# A minibinder against an FMN reductase-like protein

The starting design was a 63-residue helical minibinder, modelled against an NADPH-dependent FMN reductase-like domain-containing protein from Bradyrhizobium macuxiense.

Target: MLGLSGNTTRPSKTRTLVEHVLKQVEHTYGAAGRLVDLADMLPELGTTYDRRNLNGQLASIIEDIETADLLVVGTPVYKGSFAGLLKHLIDLLDPLMLRGTPVVLVATGGGERHALVVEHQLRPLFGFFMAHAMPIAIYASERDFEGGHLTAASILGRIEDCVKDLEPWMPPLLQQSKEPTSRT

Starting design: GAEEAHRLAQAFLNAEDIEEIQYYLDRLMDFVIENPESVPPNYRYYLEILRDVRAELDEEEEQ

Computed backbone of the complex, before any changes:
Amino acid sequence: MLGLSGNTTRPSKTRTLVEHVLKQVEHTYGAAGRLVDLADMLPELGTTYDRRNLNGQLASIIEDIETADLLVVGTPVYKGSFAGLLKHLIDLLDPLMLRGTPVVLVATGGGERHALVVEHQLRPLFGFFMAHAMPIAIYASERDFEGGHLTAASILGRIEDCVKDLEPWMPPLLQQSKEPTSRT
Amino acid sequence: GAEEAHRLAQAFLNAEDIEEIQYYLDRLMDFVIENPESVPPNYRYYLEILRDVRAELDEEEEQ
């Protein structure tokens, strides 16, 4: 599984939120994950505008995104929307590689006003790819963090609920299922 | 249906002043309450958050 965070600098509340989701998946299912952010891709991301020019670390990260069995994608809210450089990265992806891929969507903002960014801006991006964006998405504001750590019980509980819904996508060999379930 | 909820949500997200924010927030909440099928069932989570936002805007207006 791969976490992708739309922050260009660190520390970042967005990166912390993505990390919490990844840790919850690891705790619940024993799956190993990797976390990357846009800071890992700069300056190359900003100067690459054609897939044919992909090389080095950026090419490797894009391949990892395209082949991930689970994505956790997070964005800070900038100007009432997702981060522009995150959109640029998404524009470099092969549109055929994410079909059916489970995606957990998260966002962070200064206050609660922009909570709907996840549903009305970020989710439609992954609908284009025919990705399986999970119904539960997570929005956290500054009040949900203390000293750079995610502390709000309601957000932590929502992460647990989101991750519980991922069970059908976890590889059978990596899961210790207590009972088989049919999902429609 | 879902197109109108999306339009109102976008207008709310793009609103720049307190009167615009309040107007589109109220239009969105009223529309979703009257048309619950226009959004996914878990949209209730966001409506609870948005009620808190609306209450905070009222408190700011009183000062």

All structures and effects described here came from computation, and none was measured in the laboratory.

Binder helices 1 and 3 lay against a helical stretch of the target running from E112 to Q121. Helix 1 met target R113, H114, L116, V117, H120 and Q121, while the following loop and helix 2 added contacts with R113. Helix 3 ran from target H120 and E119, across A115 and L116, to E112, also reaching P135 and R158. Each variant was compared with the working design, meaning the best one up to that point, and every change was made in the binder.

## The helix 3 tyrosines and the surroundings of target R113

The first variant was A5→V/F12→L/Y46→K. A5 had grazed target H120, and F12 had rested against R113. Y46 had covered target A115, L116, V118 and E119, with a hydrogen bond to E119. Predicted affinity fell sharply, and the variant was dropped. It could not be placed reliably on the target. Losing the broad tyrosine ring was a plausible cause, although the three changes could not be separated.

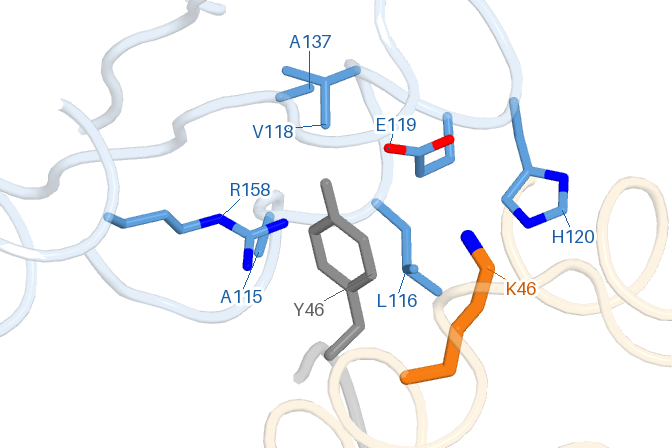
Y46→K is laid onto the earlier design's pose near target A115, L116 and E119, with the old side chain in gray, the new one in orange and target residues in blue. The close-ups each come from a single predicted structure, whose polar contacts are dashed; the description keeps to bonds found in a majority of the models.

Y45→S replaced a ring that had leaned on target R158. The predicted effect was negative, so Y45 stayed. The serine hydrogen-bonded to R158, and nearby contacts shifted: binder Y43 lost target L116 and H120, while binder Y46 picked up H120 and binder P40 reached E119. A small polar group apparently could not stand in for an aromatic face against the arginine.

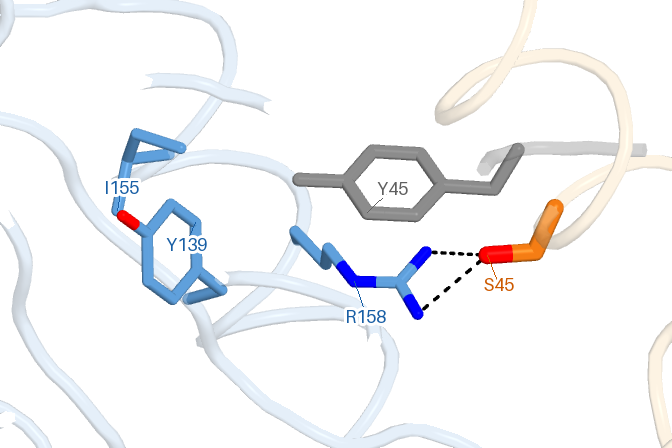
Y45→S is shown with target Y139, I155 and R158.

On helix 2, I21→Q put an amide where isoleucine had touched target R113. Predicted affinity was essentially unchanged, and the starting design was retained. The glutamine hydrogen-bonded to R113, and binder E60 formed a salt bridge with the same arginine. Polar contacts must compete with water, which may be why these brought no net gain.

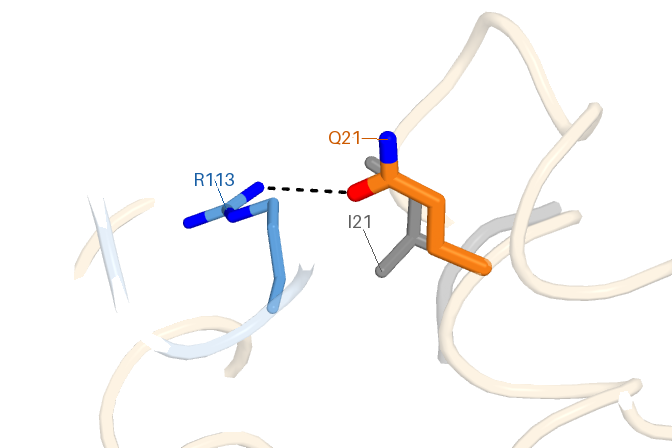
I21→Q is shown beside target R113.

L13→Q/Y45→W/E56→Q altered a leucine seated among target H114, L116, V117 and Q121, the tyrosine against R158, and a glutamate in marginal contact with R143. This variant was predicted to bind far more weakly and was discarded. Its position on the target was uncertain. Burying a polar amide in the leucine's place may have been costly, but the other changes could also have contributed.

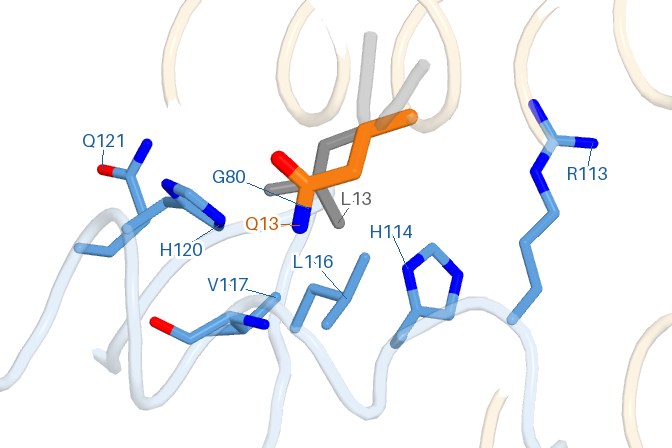
L13→Q is shown among target H114, L116, V117 and Q121.

## Around target E119

N42→R lengthened a helix 3 side chain that had hydrogen-bonded to the backbone of target P135. Predicted affinity rose greatly, and this became the working design. The arginine formed a salt bridge with target E119 and lay against P135 and R123. Its reach and its pairing with the glutamate seemingly outweighed both the lost hydrogen bond and the nearby positive charge of R123.

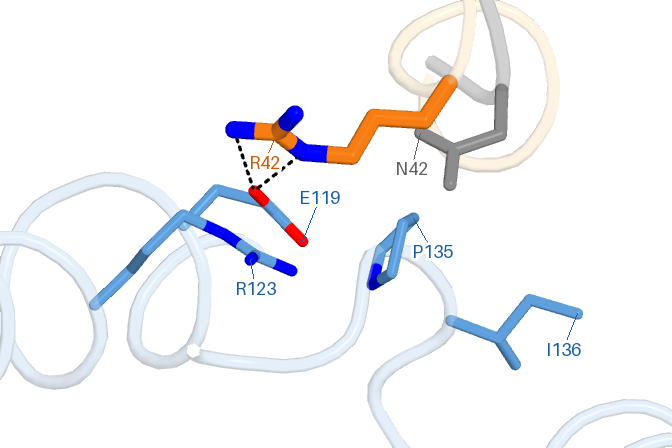
N42→R is shown with target E119, R123 and P135.

Y46→A removed the ring that spanned target A115, L116, V118 and E119, along with its hydrogen bond to E119. The change was predicted to impair binding severely and was not kept. No dependable bound arrangement emerged. As a lone change, it showed that the prediction relied on Y46 even with R42 available to engage E119, though it did not separate the ring's contribution from the hydroxyl's.

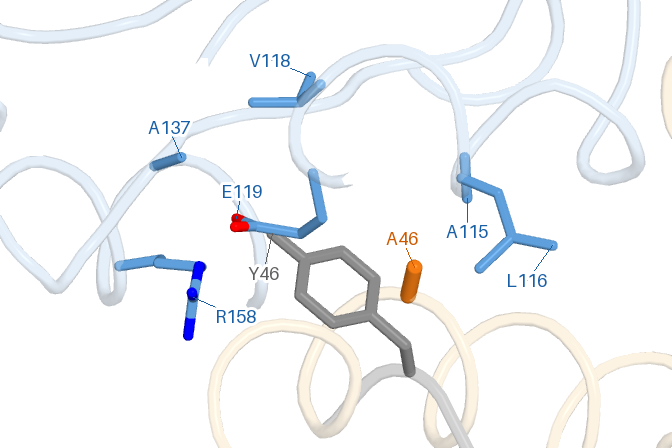
Y46→A is shown with target A115, L116, V118 and E119.

## Around target H120 and Q121

In A2→W/A5→I/Q10→M, all three changes lay on helix 1. A2 had made no lasting contact, A5 had brushed target H120, and Q10 had hydrogen-bonded to Q121. The predicted effect was positive, and all three joined the working design. W2 now rested on target H120 and M10 lay along Q121, while I5 remained peripheral. Binder Y43 gained contact with target E119, and Y46 lost V118. Added nonpolar coverage probably helped, but no single change could be credited.

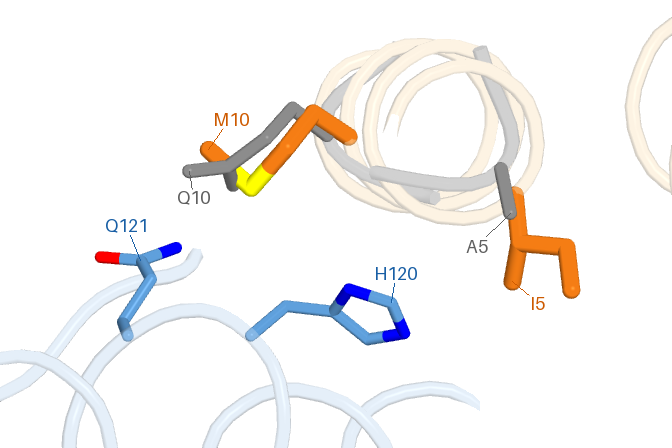
Q10→M and A5→I are shown with target H120 and Q121.

W2→Q/F12→L/Y45→S replaced three aromatic residues: W2 on target H120, F12 on R113 and by now L116, and Y45 on R158. Predicted affinity fell steeply, leaving the working design as it was. Q2 made no consistent contact, L12 kept only R113, and S45 again hydrogen-bonded to R158. The drop exceeded that of Y45→S in the starting design, suggesting a further cost from the surface lost on helix 1.

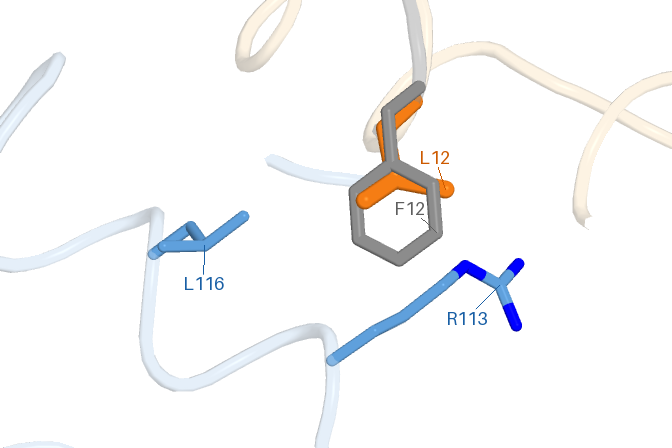
F12→L is shown with target R113 and L116.

Y43→W/Y45→I/Y46→S changed the cluster of tyrosines on helix 3. Y43 had contacted target L116 and E119 and hydrogen-bonded to H120, Y45 had met R158, and Y46 had covered A115, L116 and E119. The predicted effect was strongly negative, and the tyrosines stayed. The complex could not be modelled with confidence. Given the result of Y46→A, shrinking position 46 may have been enough, so little could be concluded about the other two changes.

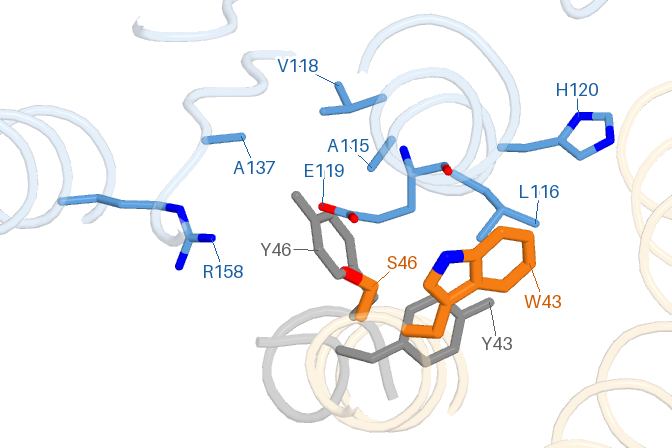
Y43→W and Y46→S are shown with target A115, L116, E119 and H120.

## The end of helix 1 and target R113 to V117

L13→F placed a ring where leucine had nestled against target H114, L116 and V117. The variant was predicted to bind much more weakly and was set aside. It had no well-defined placement on the target. Since both side chains are hydrophobic, the likely problem was shape, with too little room for a large, rigid ring.

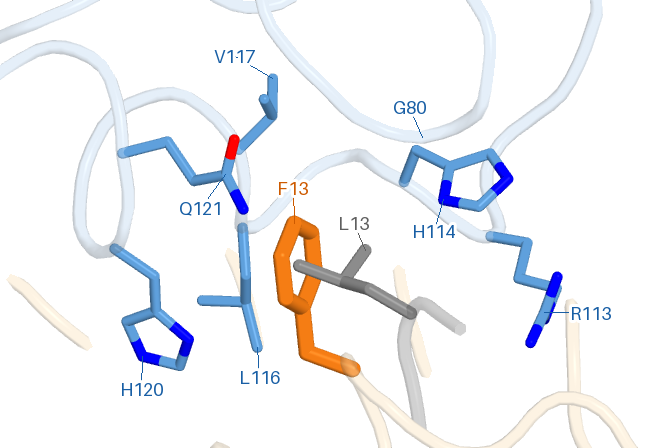
L13→F is shown with target G80, H114, L116 and V117.

W2→R/F12→L/E16→D/Y45→S again changed the aromatics facing target H120, R113, L116 and R158, together with a loop glutamate that had no regular partner. The combination was predicted to impair binding greatly and was not adopted. Neither R2 nor D16 engaged the target consistently, L12 only skimmed R113 and L116, and S45 hydrogen-bonded to R158. Lost packing at several sites was again a reasonable explanation.

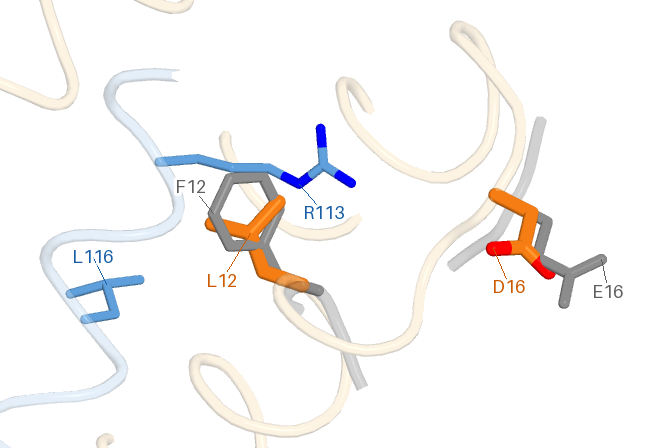
F12→L and E16→D are shown with target R113 and L116.

Next came F12→L/L13→I/V32→A/V53→I. F12 had lain against target R113 and L116, L13 against H114, L116 and V117, and V53 against E112, while V32 had no persistent target contact. This variant was predicted to bind more tightly and became the working design. L12 kept both partners and added a backbone hydrogen bond to target R113. I13 touched target G80, L116 and V117 and made a backbone hydrogen bond to H114. I53 reached both E112 and R113, although binder L50 eased away from L116.

The new hydrogen bonds suggested that the end of helix 1 had settled more snugly, but no change was tested alone. F12→L had also appeared in three much poorer variants, a reminder that a group's outcome cannot be assigned to each of its members.

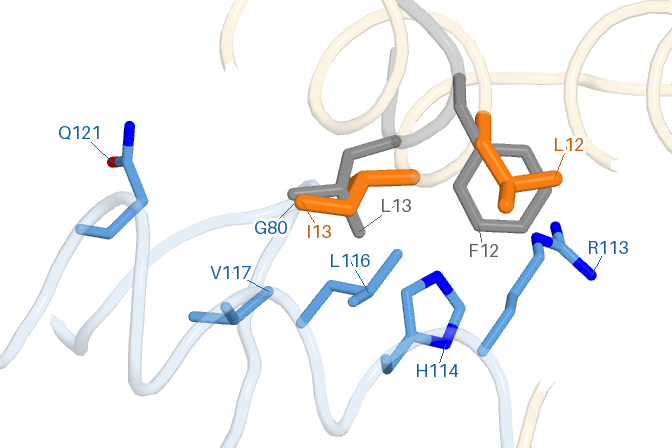
L13→I and F12→L are shown with target G80, R113, H114, L116 and V117.

## Along the target helix from H120 to E112

I5→D/H6→Q/Y43→H/Y46→M centred on target H120, which I5 had lightly touched and to which H6 and Y43 had both hydrogen-bonded. Y46 had covered neighbouring A115, L116 and E119. Predicted affinity fell a long way, and none of the changes was kept. The model gave no trustworthy contacts to inspect. Methionine can supply neither the ring nor the hydroxyl of Y46, and disturbing the partners of H120 may have added to the cost.

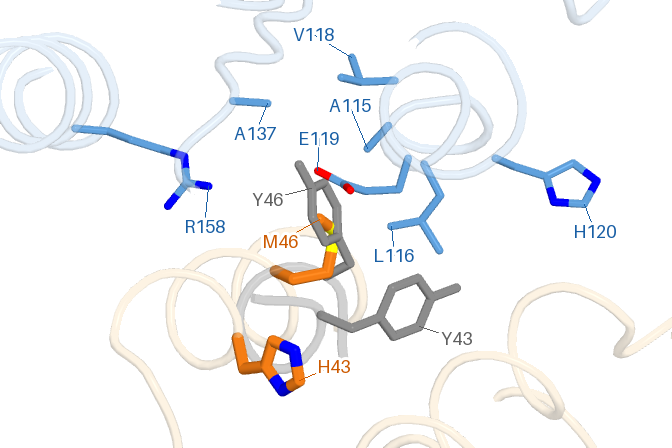
Y46→M and Y43→H are shown with target A115, L116, E119 and H120.

H6→L/L12→Q/I13→Y/I53→Q replaced the histidine bonded to target H120 and three aliphatic residues. L12 had contacted target R113 and L116, I13 had met G80, H114, L116 and V117, and I53 had touched E112 and R113. The predicted effect was heavily negative, so the working design stood. How this variant would sit remained unresolved. Tyrosine at position 13 may have crowded the site, as phenylalanine seemed to, though the lost histidine and the new glutamines were also possible causes.

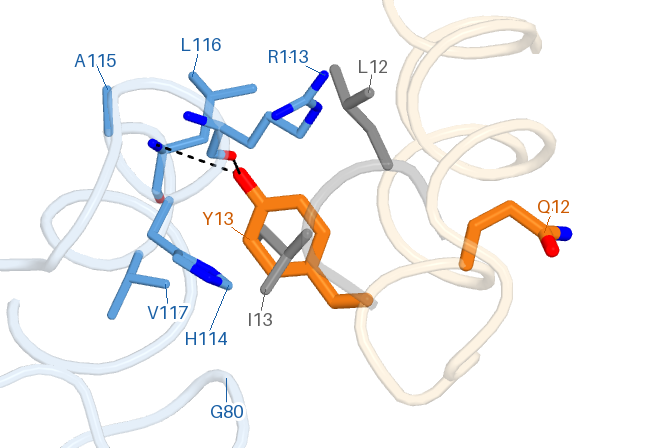
I13→Y and L12→Q are shown with target G80, R113, H114, L116 and V117.

I49→V/L50→K/E56→S lay toward the end of helix 3. I49 had rested against target E112, L50 had been at the fringe of L116, and E56 had by now formed a salt bridge with R143. The variant was predicted to bind far more weakly and was not carried forward. Without a reliable model of the complex, contacts could not explain the result. A charge beside hydrophobic L116 and the loss of the salt bridge were both candidates.

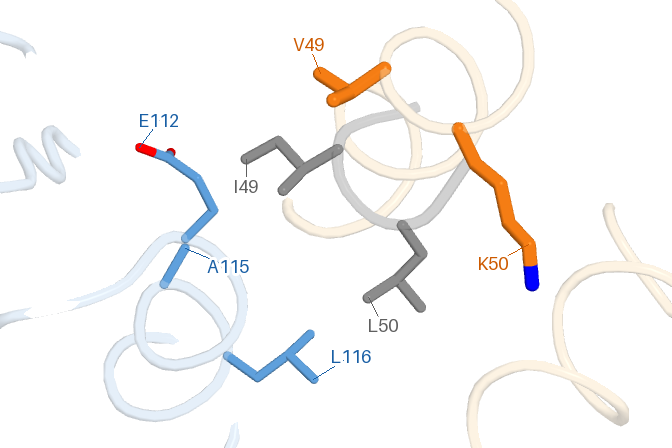
I49→V and L50→K are laid onto the earlier design's pose near target E112, A115 and L116.

## The interface as a whole

The best design overall carried A2→W/A5→I/Q10→M/F12→L/L13→I/V32→A/N42→R/V53→I. It was predicted to bind far more tightly than the starting design, and its interface was modelled with confidence.

Final design: GWEEIHRLAMALINAEDIEEIQYYLDRLMDFAIENPESVPPRYRYYLEILRDIRAELDEEEEQ

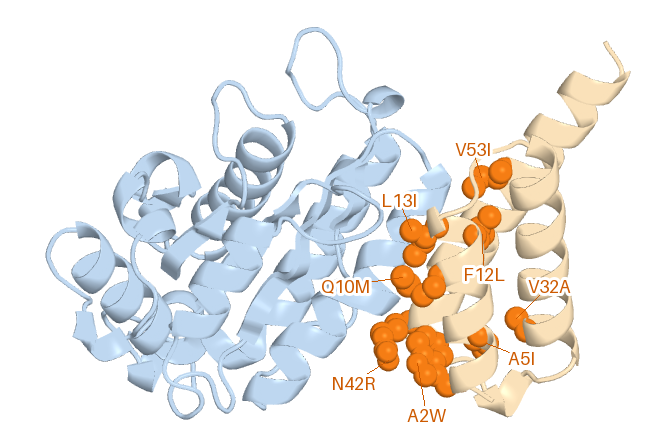
The final complex is shown with the target in pale blue, the binder in pale orange and the side chains that differ from the start as orange spheres.

The predictions favored a binder that covered the target's E112 to Q121 stretch with closely fitting side chains. The clearest evidence, from single changes, supported arginine at binder position 42 to pair with target E119, tyrosine at 46 across A115, L116 and E119, and tyrosine over serine at 45 against R158. Position 13 called for a branched aliphatic residue, leucine or isoleucine, beside target L116 and V117.

Less directly, grouped changes favored tryptophan at 2 and methionine at 10 over target H120 and Q121, with leucine at 12 and isoleucine at 53 around R113. They were also consistent with keeping binder H6 and Y43 as hydrogen-bond partners of H120. The predictions argued against shrinking Y46, placing an aromatic ring at 13 and, more tentatively, putting a polar residue at 13 or a charge at 50. Trading existing packing for a side-chain hydrogen bond brought no predicted gain at either 21 or 45.